# Reviewing a minibinder against a Streptomyces GCN5-related N-acetyltransferase

This site on a GCN5-related N-acetyltransferase from Streptomyces posed a problem of mixed chemistry. An arginine-rich helix with exposed aliphatic side chains lay beside strands and loops bearing glutamates, glutamines and tyrosines. A binder had to cover the nonpolar patches while accommodating charges of both signs.

Target sequence: MIGGMANSPISAPTPRAASVATERLLLRPVRQADVPAITRLWTDPQVRHHLGGPVAEQVVRIRQRRVVGAPGVHAVVRAADGVLLGIVTVEPEAREGETEVSYQFLPEHWGHGYAREAVAAVVEATLAGTPSVVALTQEANHRSRRLLEAVGMTHVSSFVEYDAHQVLYRRSR

The starting minibinder had 69 residues, forming two helices and a short C-terminal tail.

Starting sequence: MKLLTRKQNFNIELKLLKEYLKKQEEEAEEEFIEAGVSPEEREKLMEEVREENEDVIKEFADLYKRPKT

Backbone model:
């Protein structure tokens, strides 16, 4: 335990070992050393293109402290060299009582199937404990839609919010 | 260890954001006083600071409603 550490529910110092390994990836809790790379997921305009743009600096500062060890947030690390590629997040009761999965990956790591591999593993693990999982993305986010379909999720509804068409995907046990 | 719901995460982050912004307002006022800003001009500047912070809170709430993927 860190001396003077916060015991706040925002920063959960959870020193747990890695949760999931895949062919190329280690999915584990976020560590302090991951924070610079994860911050780029909140500020990089390419990452944020379909997500409402870069996150305000004040919110970034709050999130930087909360993300370390946060339950449901998986740091996605390439096993061969330890490089952080992105995150996959699981949130219970996010939409109509269903568990939501979301992900964000650094642009230099797109195009290698990493996000698909990580999200597939998390969806499988999540469905072991809940009857369904959902994901929300913009209709225009074709990369995300293809990924969600590739991990076995099905487009189940569409609606307009935040001046953009949204599409909801679901996979059930 | 239990996962937090979307609503629980929103409420926690909102509380922390408001606390952070309040501290920033207090620090800004102290800096204006140390710089010798008149009480009248200080009140105008502080109103601008508060308005900017209200906008940050509105953007934060919108962020939680948008897709994350």
């Amino acid at each position: 335990m860190i001396g003077g550490m916060a015991n706040s529910p925002i920063s959960a110092p959870t020193p747990r070992a890695a949760s999931v390994a895949t062919e190329r990836l280690l999915l584990r809790p976020v560590r302090q050393a991951d924070v610079p790379a994860i911050t780029r997921l909140w500020t990089d305009p390419q990452v944020r293109h379909h997500l409402g743009g870069p996150v305000a600096e004040q919110v970034v500062r709050i999130r930087q402290r909360r993300v370390v060890g946060a339950p449901g947030v998986h740091a996605v690390v390439r096993a061969a060299d330890g490089v952080l590629l992105g995150i996959v997040t699981v949130e219970p009761e996010a939409r109509e009582g269903e568990t939501e999965v979301s992900y964000q990956f650094l642009p230099e790591h797109w195009g290698h199937g990493y996000a698909r591999e990580a999200v597939a593993a998390v969806v499988e693990a999540t469905l072991a404990g809940t009857p369904s999982v959902v994901a929300l993305t913009q209709e225009a986010n074709h990369r995300s839609r293809r990924l969600l379909e590739a991990v076995g999720m099905t487009h189940v509804s569409s609606f307009v919010e935040y001046d953009a068409h949204q599409v909801l995907y679901r996979r059930s046990r | 260890m239990k996962l937090l719901t979307r609503k629980q995460n929103f409420n926690i982050e909102l509380k922390l954001l408001k606390e952070y912004l309040k501290k920033q307002e207090e620090e800004a006022e102290e800096e204006f006083i140390e710089a010798g800003v008149s009480p009248e001009e200080r009140e105008k500047l502080m109103e601008e600071v508060r308005e900017e912070n209200e906008d940050v809170i509105k953007e934060f709430a919108d962020l939680y409603k948008r897709p994350k993927t």

All structures and binding outcomes here were predicted by computation, and none came from an assay. Each round mutated the template, meaning the best binder up to that point. Residues belong to the binder unless marked as the target's.

## The tail and the surroundings of target Q58

Round 1 made K68->R in the tail, where lysine formed a salt bridge with target E91 and a backbone hydrogen bond to target Q104. Relative to the template, the mutation made the predicted interaction stronger, and it was kept. Arginine preserved both contacts, and N9 gained a hydrogen bond to target E91. The broad guanidinium group may have suited this carboxylate better.

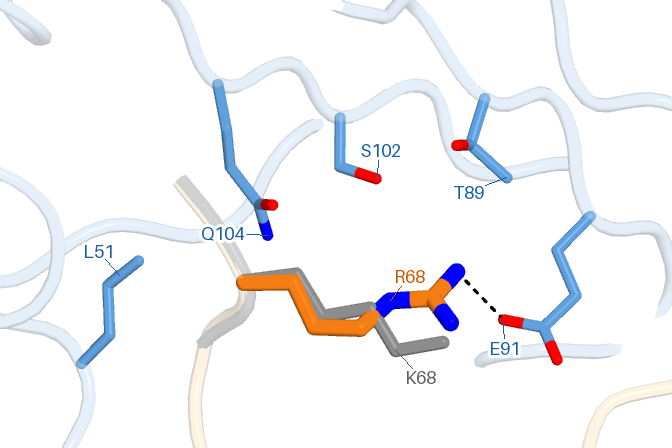
K68->R, with the old side chain in gray, the new one in orange, and target residues including E91, S102 and Q104 in blue. These views use one predicted model apiece and draw its polar contacts as dashes; the text counts only contacts that most of the models share.

Round 2 made L21->I in helix 1, where leucine rested against target Q58. Under this mutation, predicted affinity moved sharply upward, and I21 joined the template. Isoleucine only grazed target Q58, so the contacts did not explain the gain.

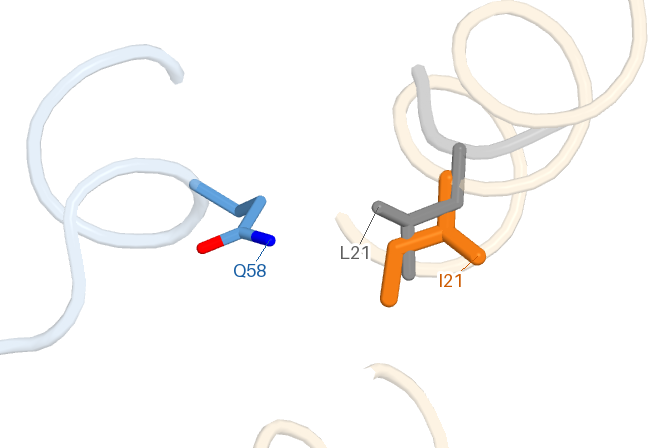
L21->I beside target Q58.

Round 3 combined R66->W and P67->A in the tail. The arginine had lain against target G52 and Y162, and the proline against target L136, T137 and Q166. The pair was predicted to be highly unfavorable for binding and was dropped. The variant could not be placed reliably on the target. Added bulk, lost charge or a looser backbone could each have contributed.

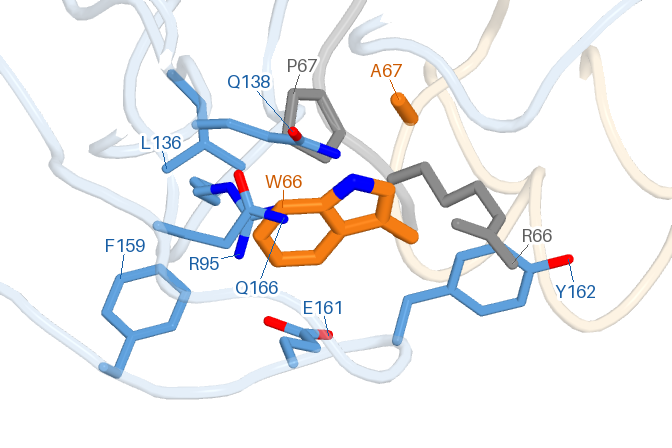
R66->W and P67->A near target L136, Y162 and Q166.

Round 4 made N53->H in helix 2, replacing an asparagine hydrogen-bonded to target Q58. As a result, computed affinity increased, and H53 was carried forward. Histidine made little contact with target Q58, while D62 gained a hydrogen bond to target Y162, suggesting an indirect benefit through the seating of helix 2.

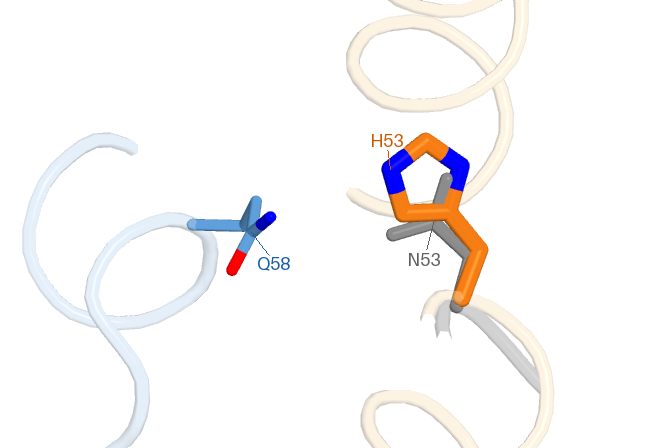
N53->H beside target Q58.

## The chain ends and the patch at target V55

Round 5 made M1->S, replacing a methionine that touched target R16 in the template. The mutation made the modelled interaction neither stronger nor weaker, and the template was unchanged. Serine found no lasting partner, so the methionine contact was probably dispensable.

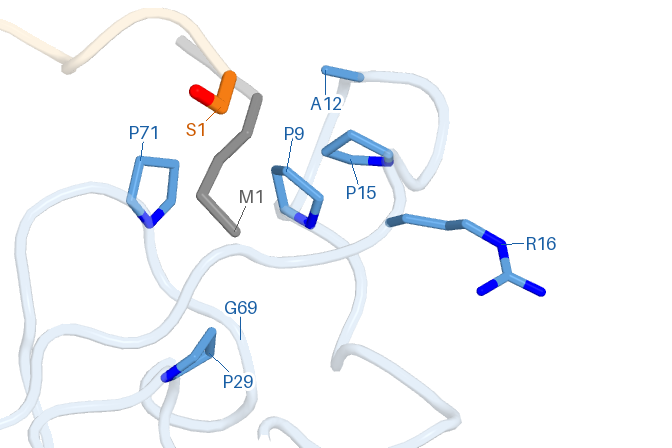
M1->S with target residues including P15, R16 and P71.

Round 6 made L63->V in helix 2, where leucine sat against target V55. Predicted affinity moved steeply downward, and leucine stayed. Valine had no stable contact with the target, V56 lost target A56, and D62 lost target Y162. The shorter, beta-branched side chain probably could not span the gap, loosening this end of the helix.

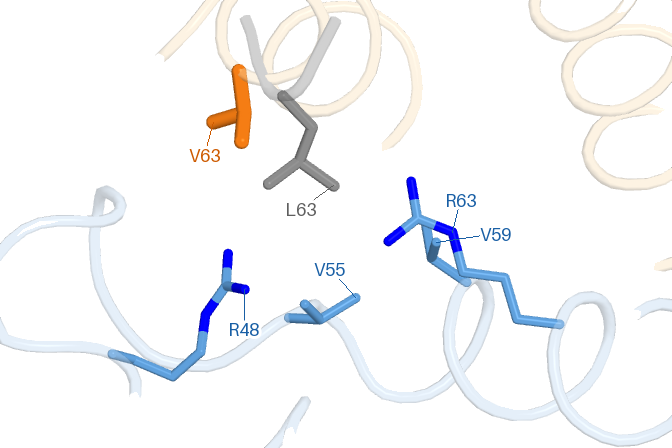
L63->V near target V55, V59 and R63.

Round 7 made P67->I, at the proline lying against target L136, T137 and Q166. The mutation was computed to be very unfavorable and was discarded. No dependable bound arrangement emerged. Since isoleucine is also nonpolar, proline's compact ring and backbone restraint may have been what mattered.

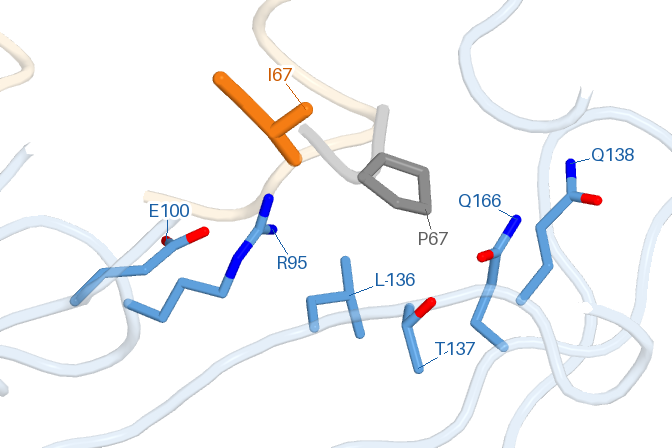
P67->I, with the variant laid onto the earlier design's pose near target L136, T137 and Q166.

Round 8 made R68->H, where arginine paired with target E91 and bonded through its backbone to target Q104. As a result, expected affinity decreased greatly, and R68 remained. Histidine hydrogen-bonded to target E91 and touched target S102, but the salt bridge and backbone bond disappeared, as did the bond from N9 to target E91. A shorter, mostly neutral side chain was probably a poor substitute beside this glutamate.

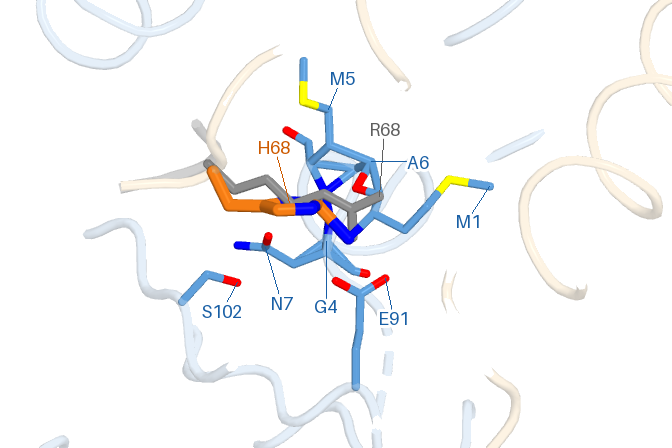
R68->H with target residues including E91 and S102.

## The helical face and the charged contacts

Round 9 made Q24->E in helix 1, at a glutamine hydrogen-bonded to target Q58. Relative to the template, the predicted interaction was about as strong as before, and the mutation was not adopted. Glutamate kept the bond, suggesting that either an amide or a carboxylate could serve.

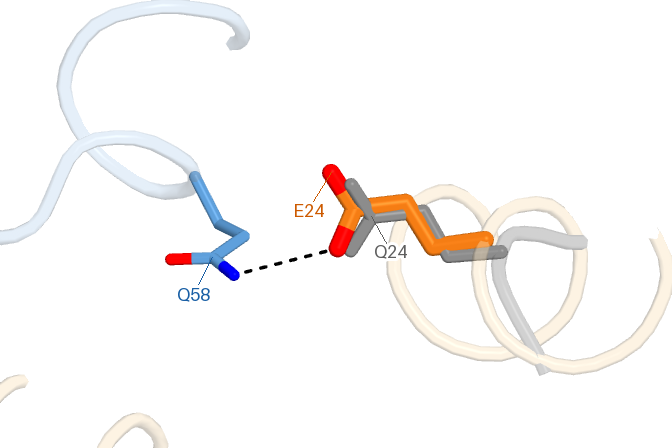
Q24->E beside target Q58.

Round 10 combined M1->S with F60->L in helix 2. Methionine had touched target R16, and phenylalanine target V59. Under the pair, modelled affinity moved upward, and both entered the template. Serine had no persistent contact, leucine still covered target V59, and Q24 lost its bond to target Q58. Because M1->S alone had been neutral, the gain probably came from leucine, perhaps an easier fit against the small valine.

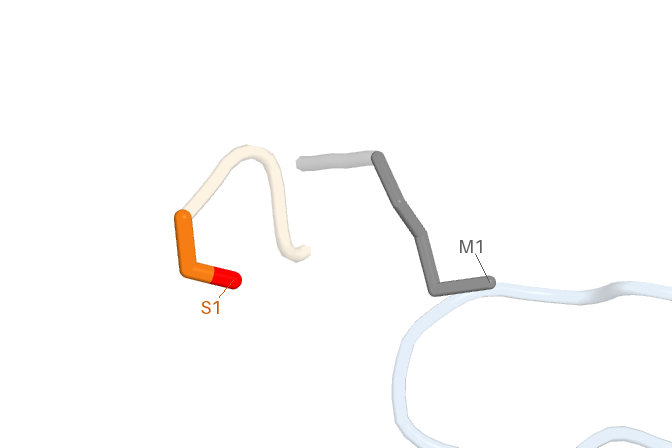
M1->S, with the old binder laid onto the new pose and no target residue near enough to draw.

Round 11 paired Y20->V with the reversal L60->F. Tyrosine had covered target Q58, R61 and I62 and hydrogen-bonded to that arginine, while leucine met target V59. The combination was unfavorable for predicted binding and was set aside. Both new residues kept those neighbors, but valine lacked the hydrogen bond. Its loss and the return of phenylalanine may both have contributed.

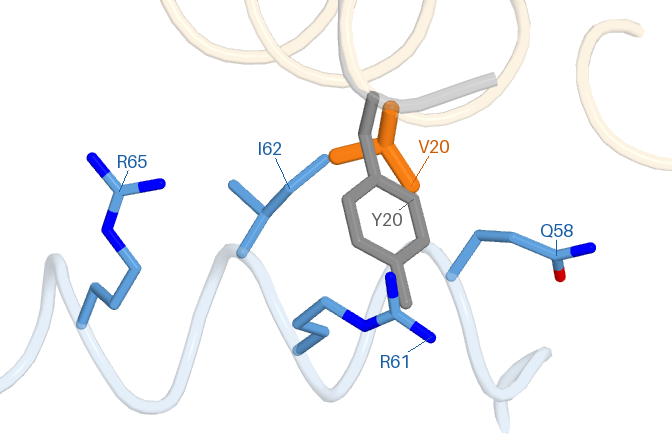
Y20->V near target Q58, R61 and I62.

Round 12 combined Q24->S and R68->L. Glutamine had only brushed target Q58, whereas arginine engaged target E91 and Q104. As a result of the pair, computed affinity decreased, and neither was kept. Serine had no consistent partner. Leucine touched target S102 and retained the backbone bond to target Q104, but lost the salt bridge. That loss was a plausible cause, although neither mutation was tested alone.

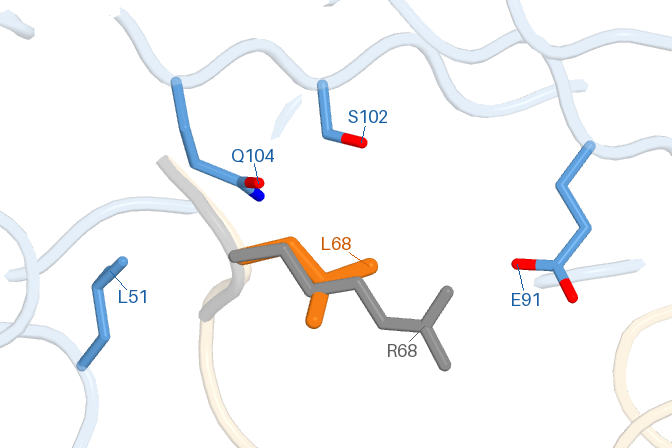
R68->L near target E91, S102 and Q104.

Round 13 made E13->W in helix 1, where glutamate formed salt bridges with target R63 and target R66. The mutation made the predicted interaction far weaker than the template's, so E13 stayed. The binder's position became uncertain. A bulky neutral ring probably could not replace a carboxylate beside these arginines.

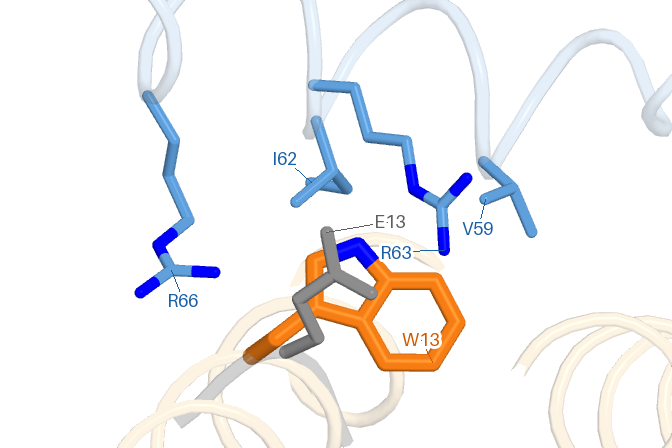
E13->W, with the variant laid onto the earlier design's pose near the target's I62, R63 and R66.

Round 14 made L16->M, at a leucine lying against target I62 and target R66. Under this mutation, expected affinity did not move appreciably, and the template kept leucine. Methionine reached the same residues, apparently supplying equivalent nonpolar surface.

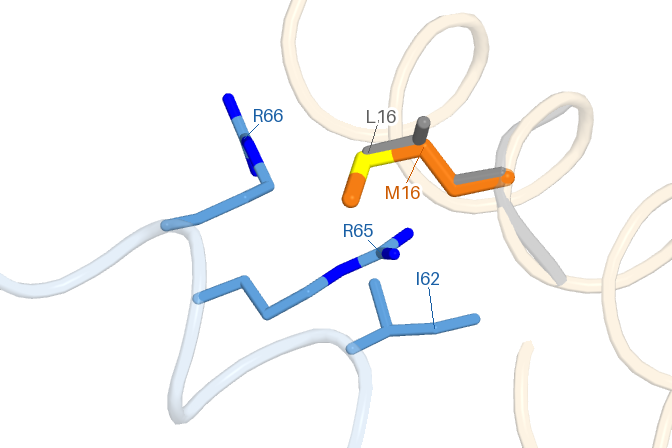
L16->M near the target's I62, R65 and R66.

## Where helix 2 meets the tail

Round 15 made L63->Q, at the leucine covering target V55. The mutation was predicted to be unfavorable and was not retained. Glutamine still reached target V55 and added a hydrogen bond to target R63, but D62 lost its bond to target Y162. Its reach may explain why it cost less than valine, while its polarity probably suited the patch less well than leucine.

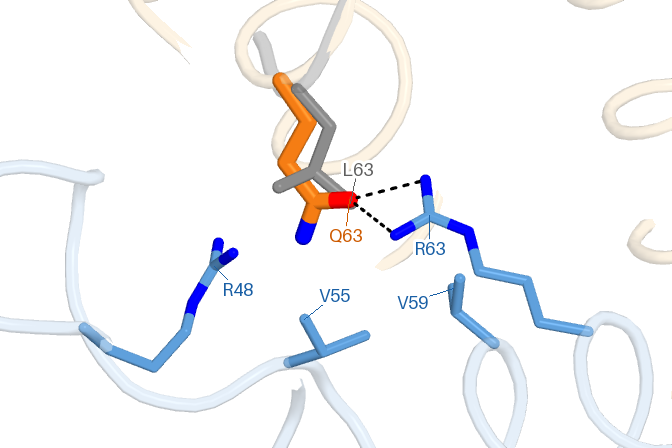
L63->Q near target V55, V59 and R63.

Round 16 made R68->E, reversing the charge of the residue that engaged target E91 and Q104. As a result, modelled affinity decreased sharply, and arginine stayed. Glutamate kept the backbone bond and formed a salt bridge with target R48 instead. That pairing apparently could not compensate for placing a negative charge near target E91.

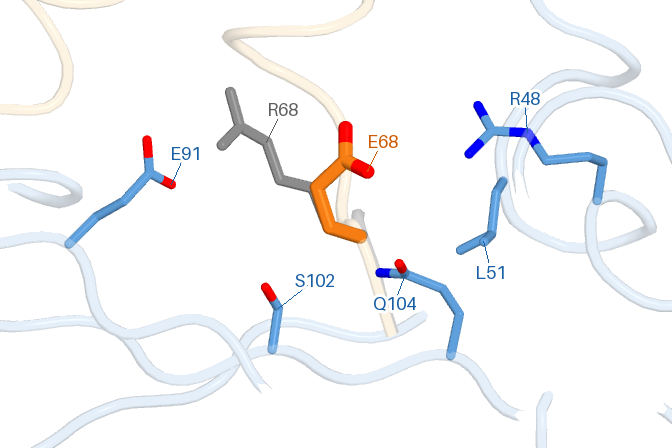
R68->E near target R48, E91 and Q104.

Round 17 made R66->D in the tail, where arginine lay against target G52 and Y162 and bonded through its backbone to target R95. Relative to the template, the predicted interaction became much weaker, and the mutation was rejected. Aspartate touched only target Y162, R6 lost its backbone bond to target P92, and D62 lost its bond to target Y162. Arginine's length and charge may both have helped seat this region.

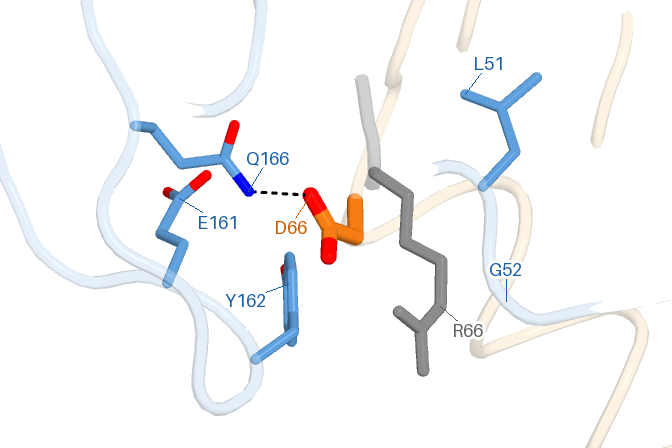
R66->D near target G52, E161 and Y162.

## The interface as a whole

The best design was the template from round 10, carrying M1->S, L21->I, N53->H, F60->L and K68->R. It was predicted to bind far better than the start, with a confidently modelled interface.

Final sequence: SKLLTRKQNFNIELKLLKEYIKKQEEEAEEEFIEAGVSPEEREKLMEEVREEHEDVIKELADLYKRPRT

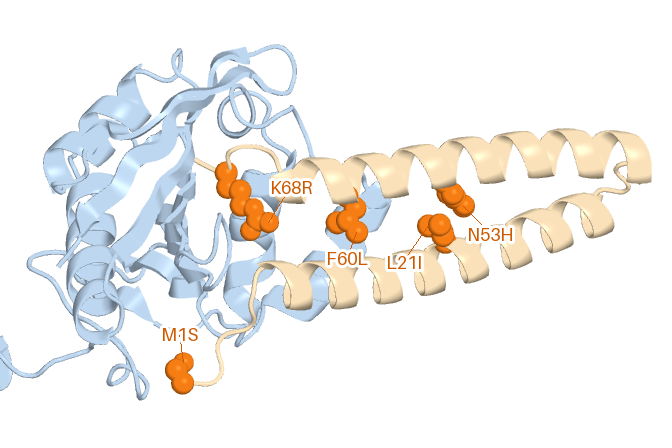
The whole final complex, with the target pale blue, the binder pale orange, and side chains that differ from the start as orange spheres.

The predictions favored complementary charges on both parts of the site: E13 against the target's R63 and R66, and R68 against target E91. R6, which was never varied, also paired with target E91 and E100. Along the target's helix, they favored leucines at 60 and 63 and accepted leucine or methionine at 16. Y20 added packing and a hydrogen bond, though its contribution was not isolated. I21 and H53 were preferred near target Q58 for unclear reasons, while positions 1 and 24 tolerated their single mutations.

In the tail, the predictions favored R66 beside target Y162, P67 against the target's strands, and a long cationic side chain at 68. They argued against tryptophan at 13, a shorter or polar residue at 63, aspartate at 66, replacing the proline at 67, and removing or reversing the charge at 68.